# Design review: a nanobody against a putative nickel-responsive regulator

The starting design was a nanobody (VHH) modelled against a helix and the neighbouring strand of a putative nickel-responsive regulator from Phycisphaerae. All structures and binding effects described here came from computational prediction, not laboratory measurement.

Target sequence: MSTISRIGVSLETDLLKDFDRLIARKGFAIRSDAIREMIRQSLSEERIESPSSNAVAAIFLVYDHHTSGLTRKLNEMQHNQFYHVLASTHIHLDHHNCLETIFLKGKAGEIKKLADKLSTVRGVKLSRVNLVGLVD

Starting nanobody: EVQLQASGGGLVQPGGSLRLSCAASGITSGNYKMSWYRQAPGKQREVVATIGQLGATYYQDSVEGRFTISRDMAKNTVYLQMNSLKPEDTAVYFCNAQLQNIDFEEYWGQGTQVTVSS

Co-folded model of the target and the binder:
């Protein structure tokens, strides 16, 4: 049998107003229901992000295409026994920016480390990993 | 409000060492990278070293092996250990934080002068 614990939180007034508008748009009648669902969602996401999980993921890169050697560095970083590239796309967004999406399968922790490494490459403006799902 | 406070600059002789620090405040939790940039008089600002959220590092070729970037997550502080300093390392050094989000939010610290001279 589950028990309910009650807590108090302090929030800035303008943040609370924004929160109330948000949860009303999402269909929550009371704050505690919204908070409970947000907590459950965050805990679920943490399980998917376990470093040992096998996952399918996407890494989104935005970078300045004037950066020399970036393609070579991307190839060098993809030689790893813990994940493999499934597909990639490359889009010129404007005169200075390219968007590249790299789809991978492998250990979630290693994919996150790859995204972290890519974020530090000169010319890279964004490196974000989204874990898509668990695989066996 | 986000603030980055850089310190540790100074005058050193060639071959000497300095350690720069950059303390960050006001950044909410999230994925961000920290970098040191430098700008010599009449030159463009250039990246020197970068450290990612999980500790990955990159170095400009001219400083690799001599400089080490590190991050203390508990203190929200990034460091640049500069060894074997050369006159060409003379510049104003700036720390930078860039959030890995769609707005590309970026914050700069005040510069700290490093002068390498005999």

Residues are numbered sequentially along each chain, without an antibody numbering scheme.

The binder's CDR2 lay against the helix. The backbone of Q53 through A56 hydrogen-bonded to target D116, and that of T57 to target K117. L54 rested on target K112 and D116, while T50 and Y58 met target T120. From CDR1, K33 bonded to the target backbone at S119 and V124. In CDR3, Q98 and Q100 bonded to the target strand's backbone at K125 and S127 respectively, and F104 leaned on target V62 and L126.

Each round edited the best design so far, called the parent.

## Round 1: S29L+N101D+I102P

For S29L+N101D+I102P, the model predicted severely impaired binding, and the parent stayed. Binder S29 had made no lasting contact, while N101 and I102 had only grazed target L126 and R128 respectively. The variant could not be placed reliably on the target. Such marginal contacts did not explain the loss, and no single edit could be blamed.

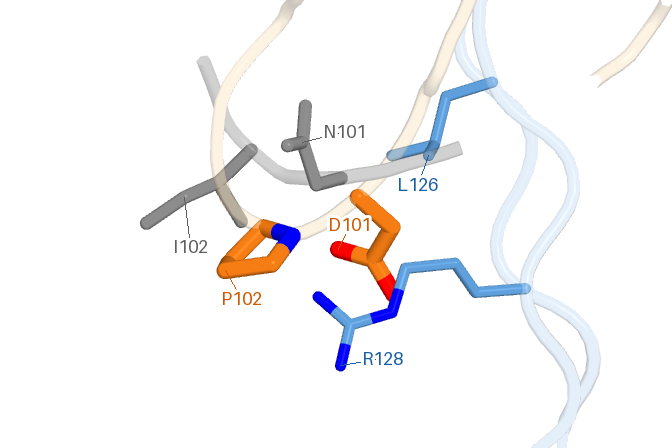
N101D and I102P are overlaid on the parent's pose near target L126 and R128, with old side chains gray, new ones orange and target residues blue. Only one of the repeated predictions is pictured each time, with dashes for its possible hydrogen bonds; the description keeps to bonds found in a majority of the models.

## Round 2: T50S+A56P+T57A

The predicted outcome of T50S+A56P+T57A was a large loss of affinity, and the edits were dropped. All three positions had met the target helix: T50 at T120, A56 at D116 and K117, and T57 at K117. No dependable pose remained. Proline lacks a backbone NH, so A56P may have broken the bond to target D116, although its effect was not isolated.

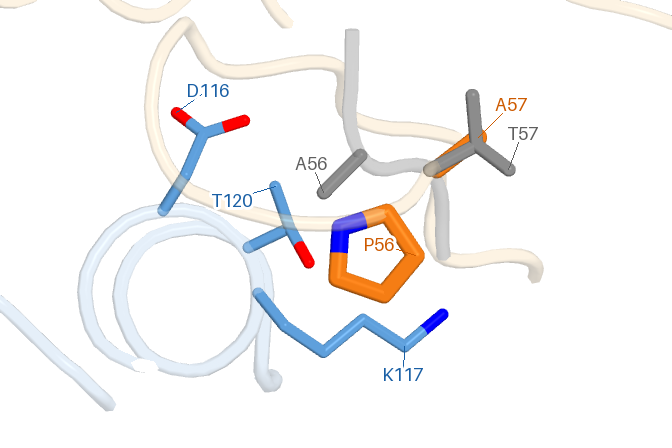
A56P and T57A are laid onto the parent's pose beside target D116, K117 and T120.

## Round 3: T50Y

With T50Y in place, the modelled binder engaged the target far worse than the parent did, so the edit was discarded. The compact threonine had sat against target T120, whereas the tyrosine variant found no convincing placement. An aromatic ring was probably too large for that space.

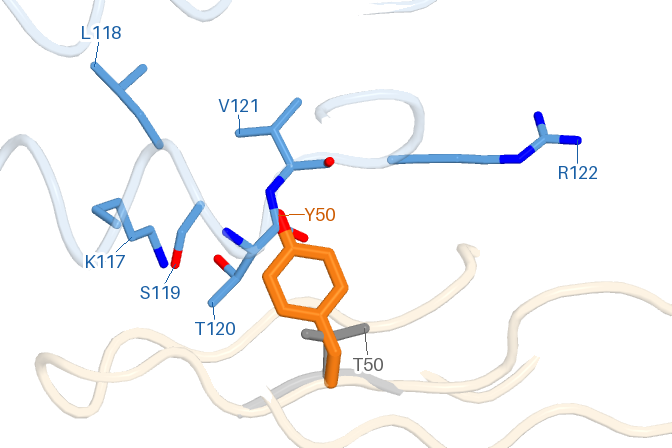
T50Y is superimposed on the parent's pose with target K117 through R122.

## Round 4: K33R+A56V+N101D

Carrying K33R+A56V+N101D, the binder was expected to fall far short of the parent, which was retained. K33 had bonded to the target backbone at S119 and V124, A56 had fitted against target D116 and K117, and N101 had brushed target L126. The variant's position was uncertain. Arginine's broader head or valine's branching might have crowded a close fit, but the edits could not be separated.

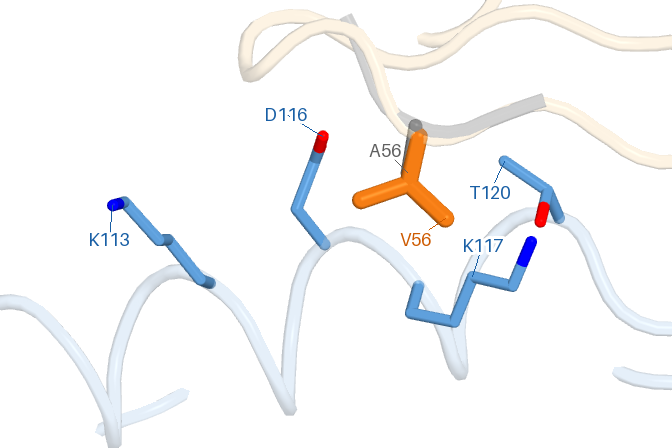
A56V is shown on the parent's pose among target K113, D116, K117 and T120.

## Round 5: G52S+L54F+F104Y

With G52S+L54F+F104Y introduced, computed affinity held about steady, and the parent stayed. Where G52 had skimmed the helix, serine hydrogen-bonded to target D116. F54 still rested on D116, but lost leucine's contact with target K112 and its backbone bond to D116. The bonds from binder Q53 and G55 to D116 also disappeared. Y104 kept target V62 and L126 and added K125. Gains and losses may have cancelled.

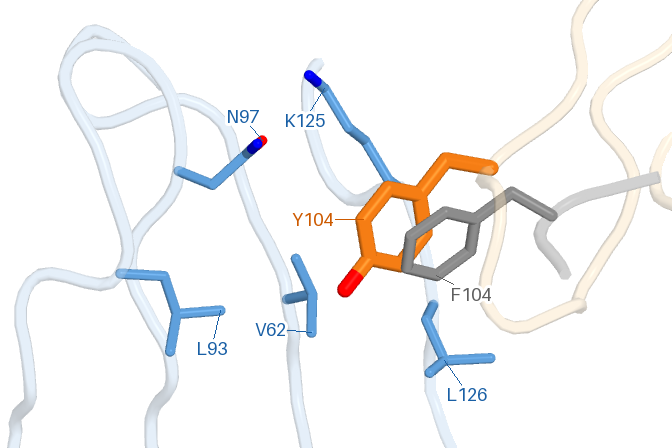
F104Y is shown with target V62, L93, N97, K125 and L126.

## Round 6: Q98H

For Q98H, the model predicted essentially unaltered binding, and the edit was not kept. Glutamine's hydrogen bond to the backbone of target K125 gave way to histidine packing against the same residue, apparently an even trade.

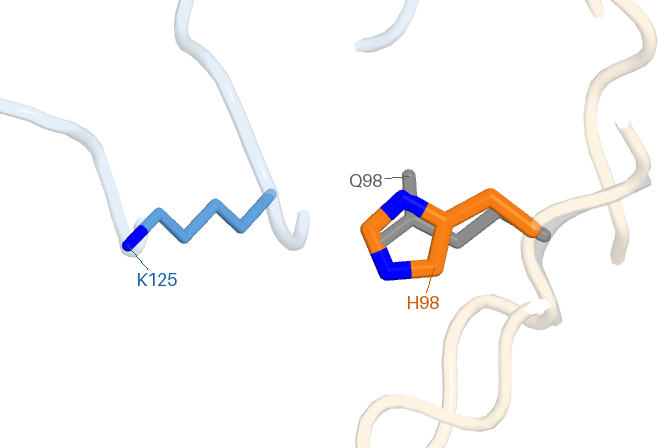
Q98H is shown beside target K125.

## Round 7: E105P

The predicted outcome of E105P was little change in affinity, leaving the parent in place. Neither residue held a contact with the target from this CDR3 position, which plausibly explained why removing a charge and constraining the backbone mattered so little.

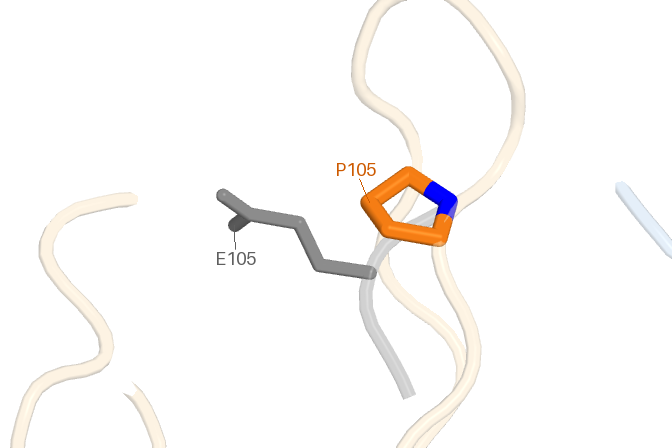
E105P is shown with no target residue near enough to draw.

## Round 8: L54F+Y58I+N101G

With L54F+Y58I+N101G in place, predicted engagement was much poorer than the parent's, and the set was rejected. L54 had met target K112 and D116, Y58 had lain against target T120, and N101 had lightly touched target L126. No reliable complex emerged. L54F had been tolerated in round 5, suggesting that the other edits or the combination were responsible, though its earlier partners might have masked a cost.

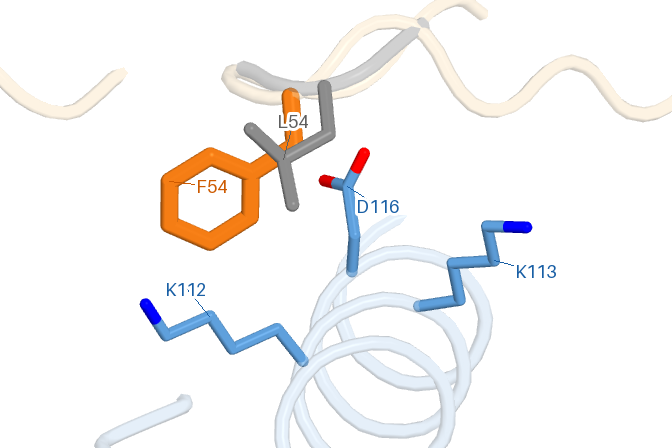
L54F is shown near target K112, K113 and D116.

## Round 9: T57L

With T57L included, the binder was expected to track the parent closely, and the edit was left out. Both residues hydrogen-bonded to target K117 through their backbone, so the side chain probably contributed little.

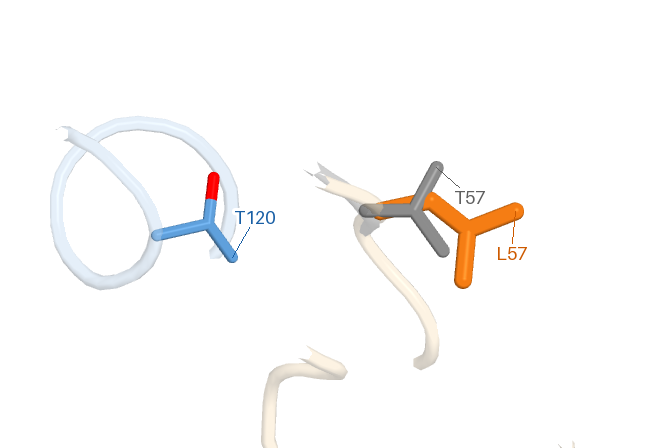
T57L is shown with target T120.

## Round 10: Y58T

With Y58T introduced, predicted affinity rose, and this variant became the parent. Tyrosine had simply rested against target T120. Threonine preserved that packing and added a hydrogen bond to it. The shorter side chain likely put a hydroxyl where the target threonine could use it, whereas tyrosine held its own at the far end of a ring.

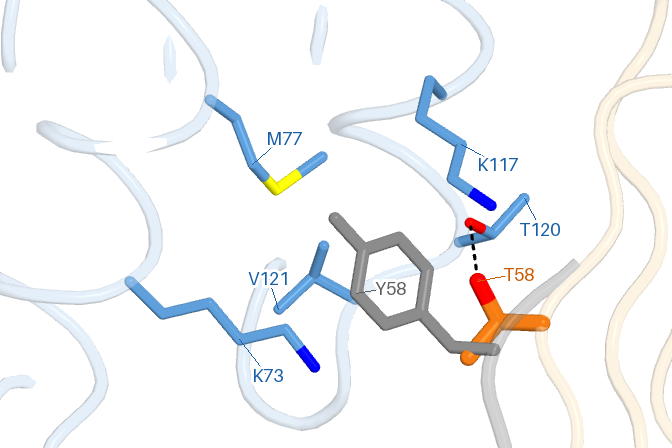
Y58T is shown among target K73, M77, K117, T120 and V121.

## Round 11: Q100E

For Q100E, the model predicted sharply impaired binding, so the Y58T parent stayed. Glutamate retained the packing against target L126 and the bond to the backbone of S127, and its own backbone gained a bond to target R128. These contacts did not account for the result. One possibility was the cost of partly burying a negative charge against the strand.

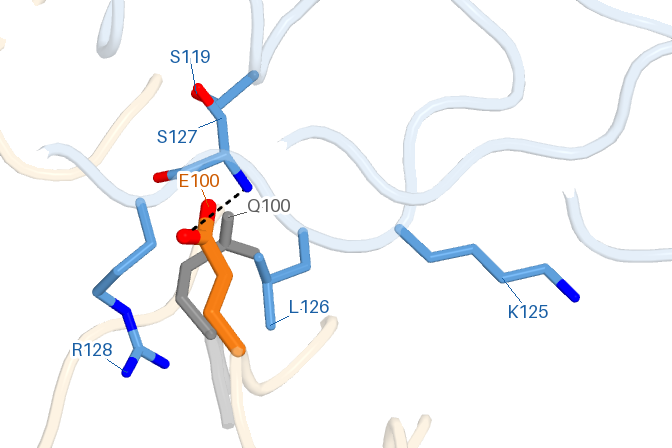
Q100E is shown with target S119 and K125 through R128.

## Round 12: G52H

The predicted outcome of G52H was a steep loss of affinity, and the edit was dropped. Glycine had lain just within reach of target D116, S119 and T120, and with histidine the binder had no credible docking position. Serine had been accommodated in round 5, so the gap seemed to admit a small side chain but not a ring.

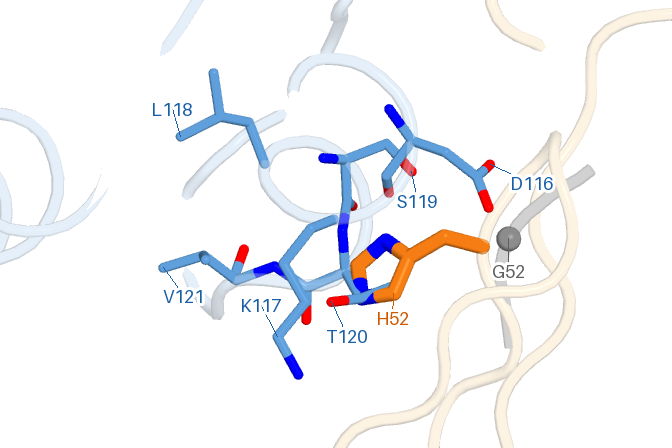
G52H is overlaid on the parent's pose beside target D116 through V121.

## Round 13: Q100L+N101D+I102P

With Q100L+N101D+I102P in place, the binder was predicted to engage the target better than the parent, and all three edits were carried forward alongside Y58T. Q100 had touched target L126 and bonded to S127 through its side chain. L100 lay along target K125, L126 and S127, pairing backbone to backbone with S127. N101 had only brushed target L126, whereas D101 packed against R128 and formed a salt bridge with it. I102 had no stable contact in this parent, and P102 just reached target L126 and R128. Elsewhere, binder K33 gained a bond to the backbone of target V121, and F104 lost target V62.

Nonpolar packing along the strand and an acid facing the arginine offered a plausible explanation, but credit belonged to the set. N101D+I102P had also featured in round 1, suggesting that either S29L caused that loss or the pair depended on Q100L or Y58T.

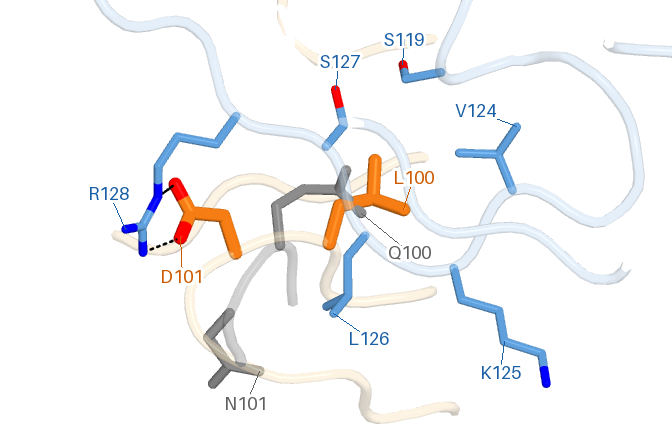
Q100L and N101D are shown with target S119 and V124 through R128.

## Round 14: Q98H

With Q98H added, the binder was expected to bind about as well as the new parent, which was retained. Q98 now only grazed target V124. Histidine packed against target K125 and bonded to its backbone, and binder L100 gained contact with target S119, but K33 lost its bond to target V121. As in round 6, the exchange appeared balanced.

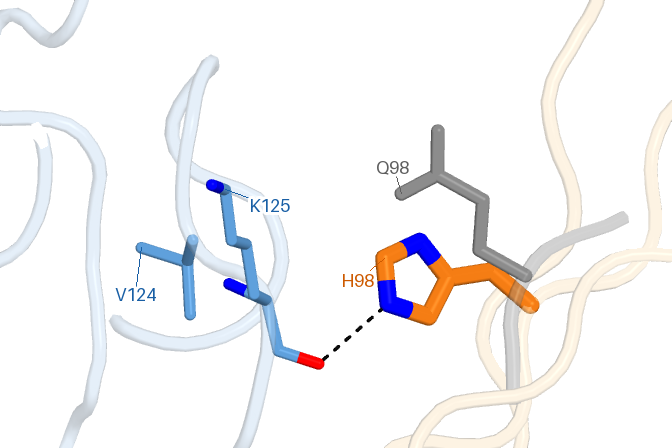
Q98H is shown beside target V124 and K125.

## Round 15: L54V

With L54V introduced, computed affinity fell heavily, and the edit was discarded. Leucine had packed against target K112 and D116 while its backbone bonded to D116. The valine variant could not be positioned with confidence. Losing K112 alone seemed an insufficient reason, since F54 had lost it in round 5. Branching next to the backbone may instead have disturbed the turn around D116.

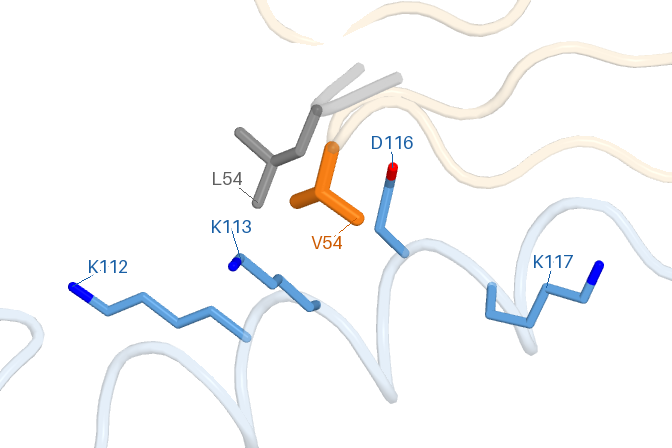
L54V is laid onto the parent's pose near target K112, K113, D116 and K117.

## The final design

The best design was that of round 13, carrying Y58T+Q100L+N101D+I102P. It was predicted to bind far better than the start, with moderate confidence in the modelled interface. In that complex, framework residue V47 also rested on target R122, and binder F104 on target K125.

Final nanobody: EVQLQASGGGLVQPGGSLRLSCAASGITSGNYKMSWYRQAPGKQREVVATIGQLGATTYQDSVEGRFTISRDMAKNTVYLQMNSLKPEDTAVYFCNAQLLDPDFEEYWGQGTQVTVSS

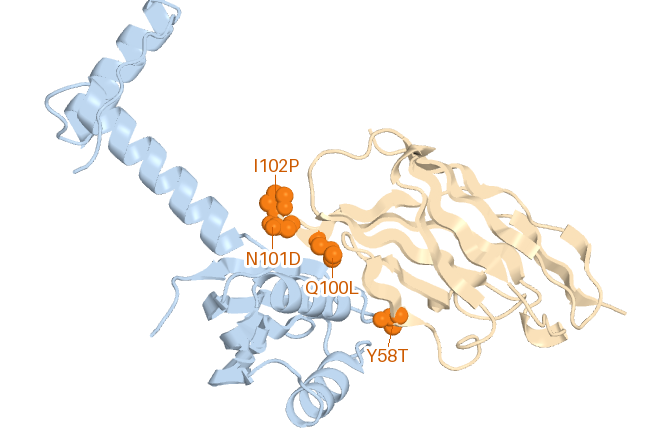
The whole final complex is shown with the target pale blue, the binder pale orange and the side chains that differ from the start as orange spheres.

## What this target wants from a binder

At the helix, the predictions favored a close-fitting CDR2 whose backbone, from positions 53 to 57, bonded to target D116 and K117. Leucine suited binder position 54, small residues suited 50, 52 and 56, and threonine at 58 both packed against and bonded to target T120. Binder K33 supplied an amine for the target backbone at S119, V121 and V124.

At the strand, they favored binder L100, D101 and P102 as a group, combining nonpolar packing, backbone pairing with target S127 and a salt bridge to target R128. The edits tried at binder positions 98 and 105, and T57L alone, made little predicted difference.

The predictions argued against rings at binder positions 50 and 52, valine at 54 and glutamate at 100. K33R, A56P and A56V remained suspect, having appeared only in combinations that fared poorly. Overall, the modelled target preferred compact side chains where CDR2 pressed against its helix, and a nonpolar residue followed by an acidic one along its strand.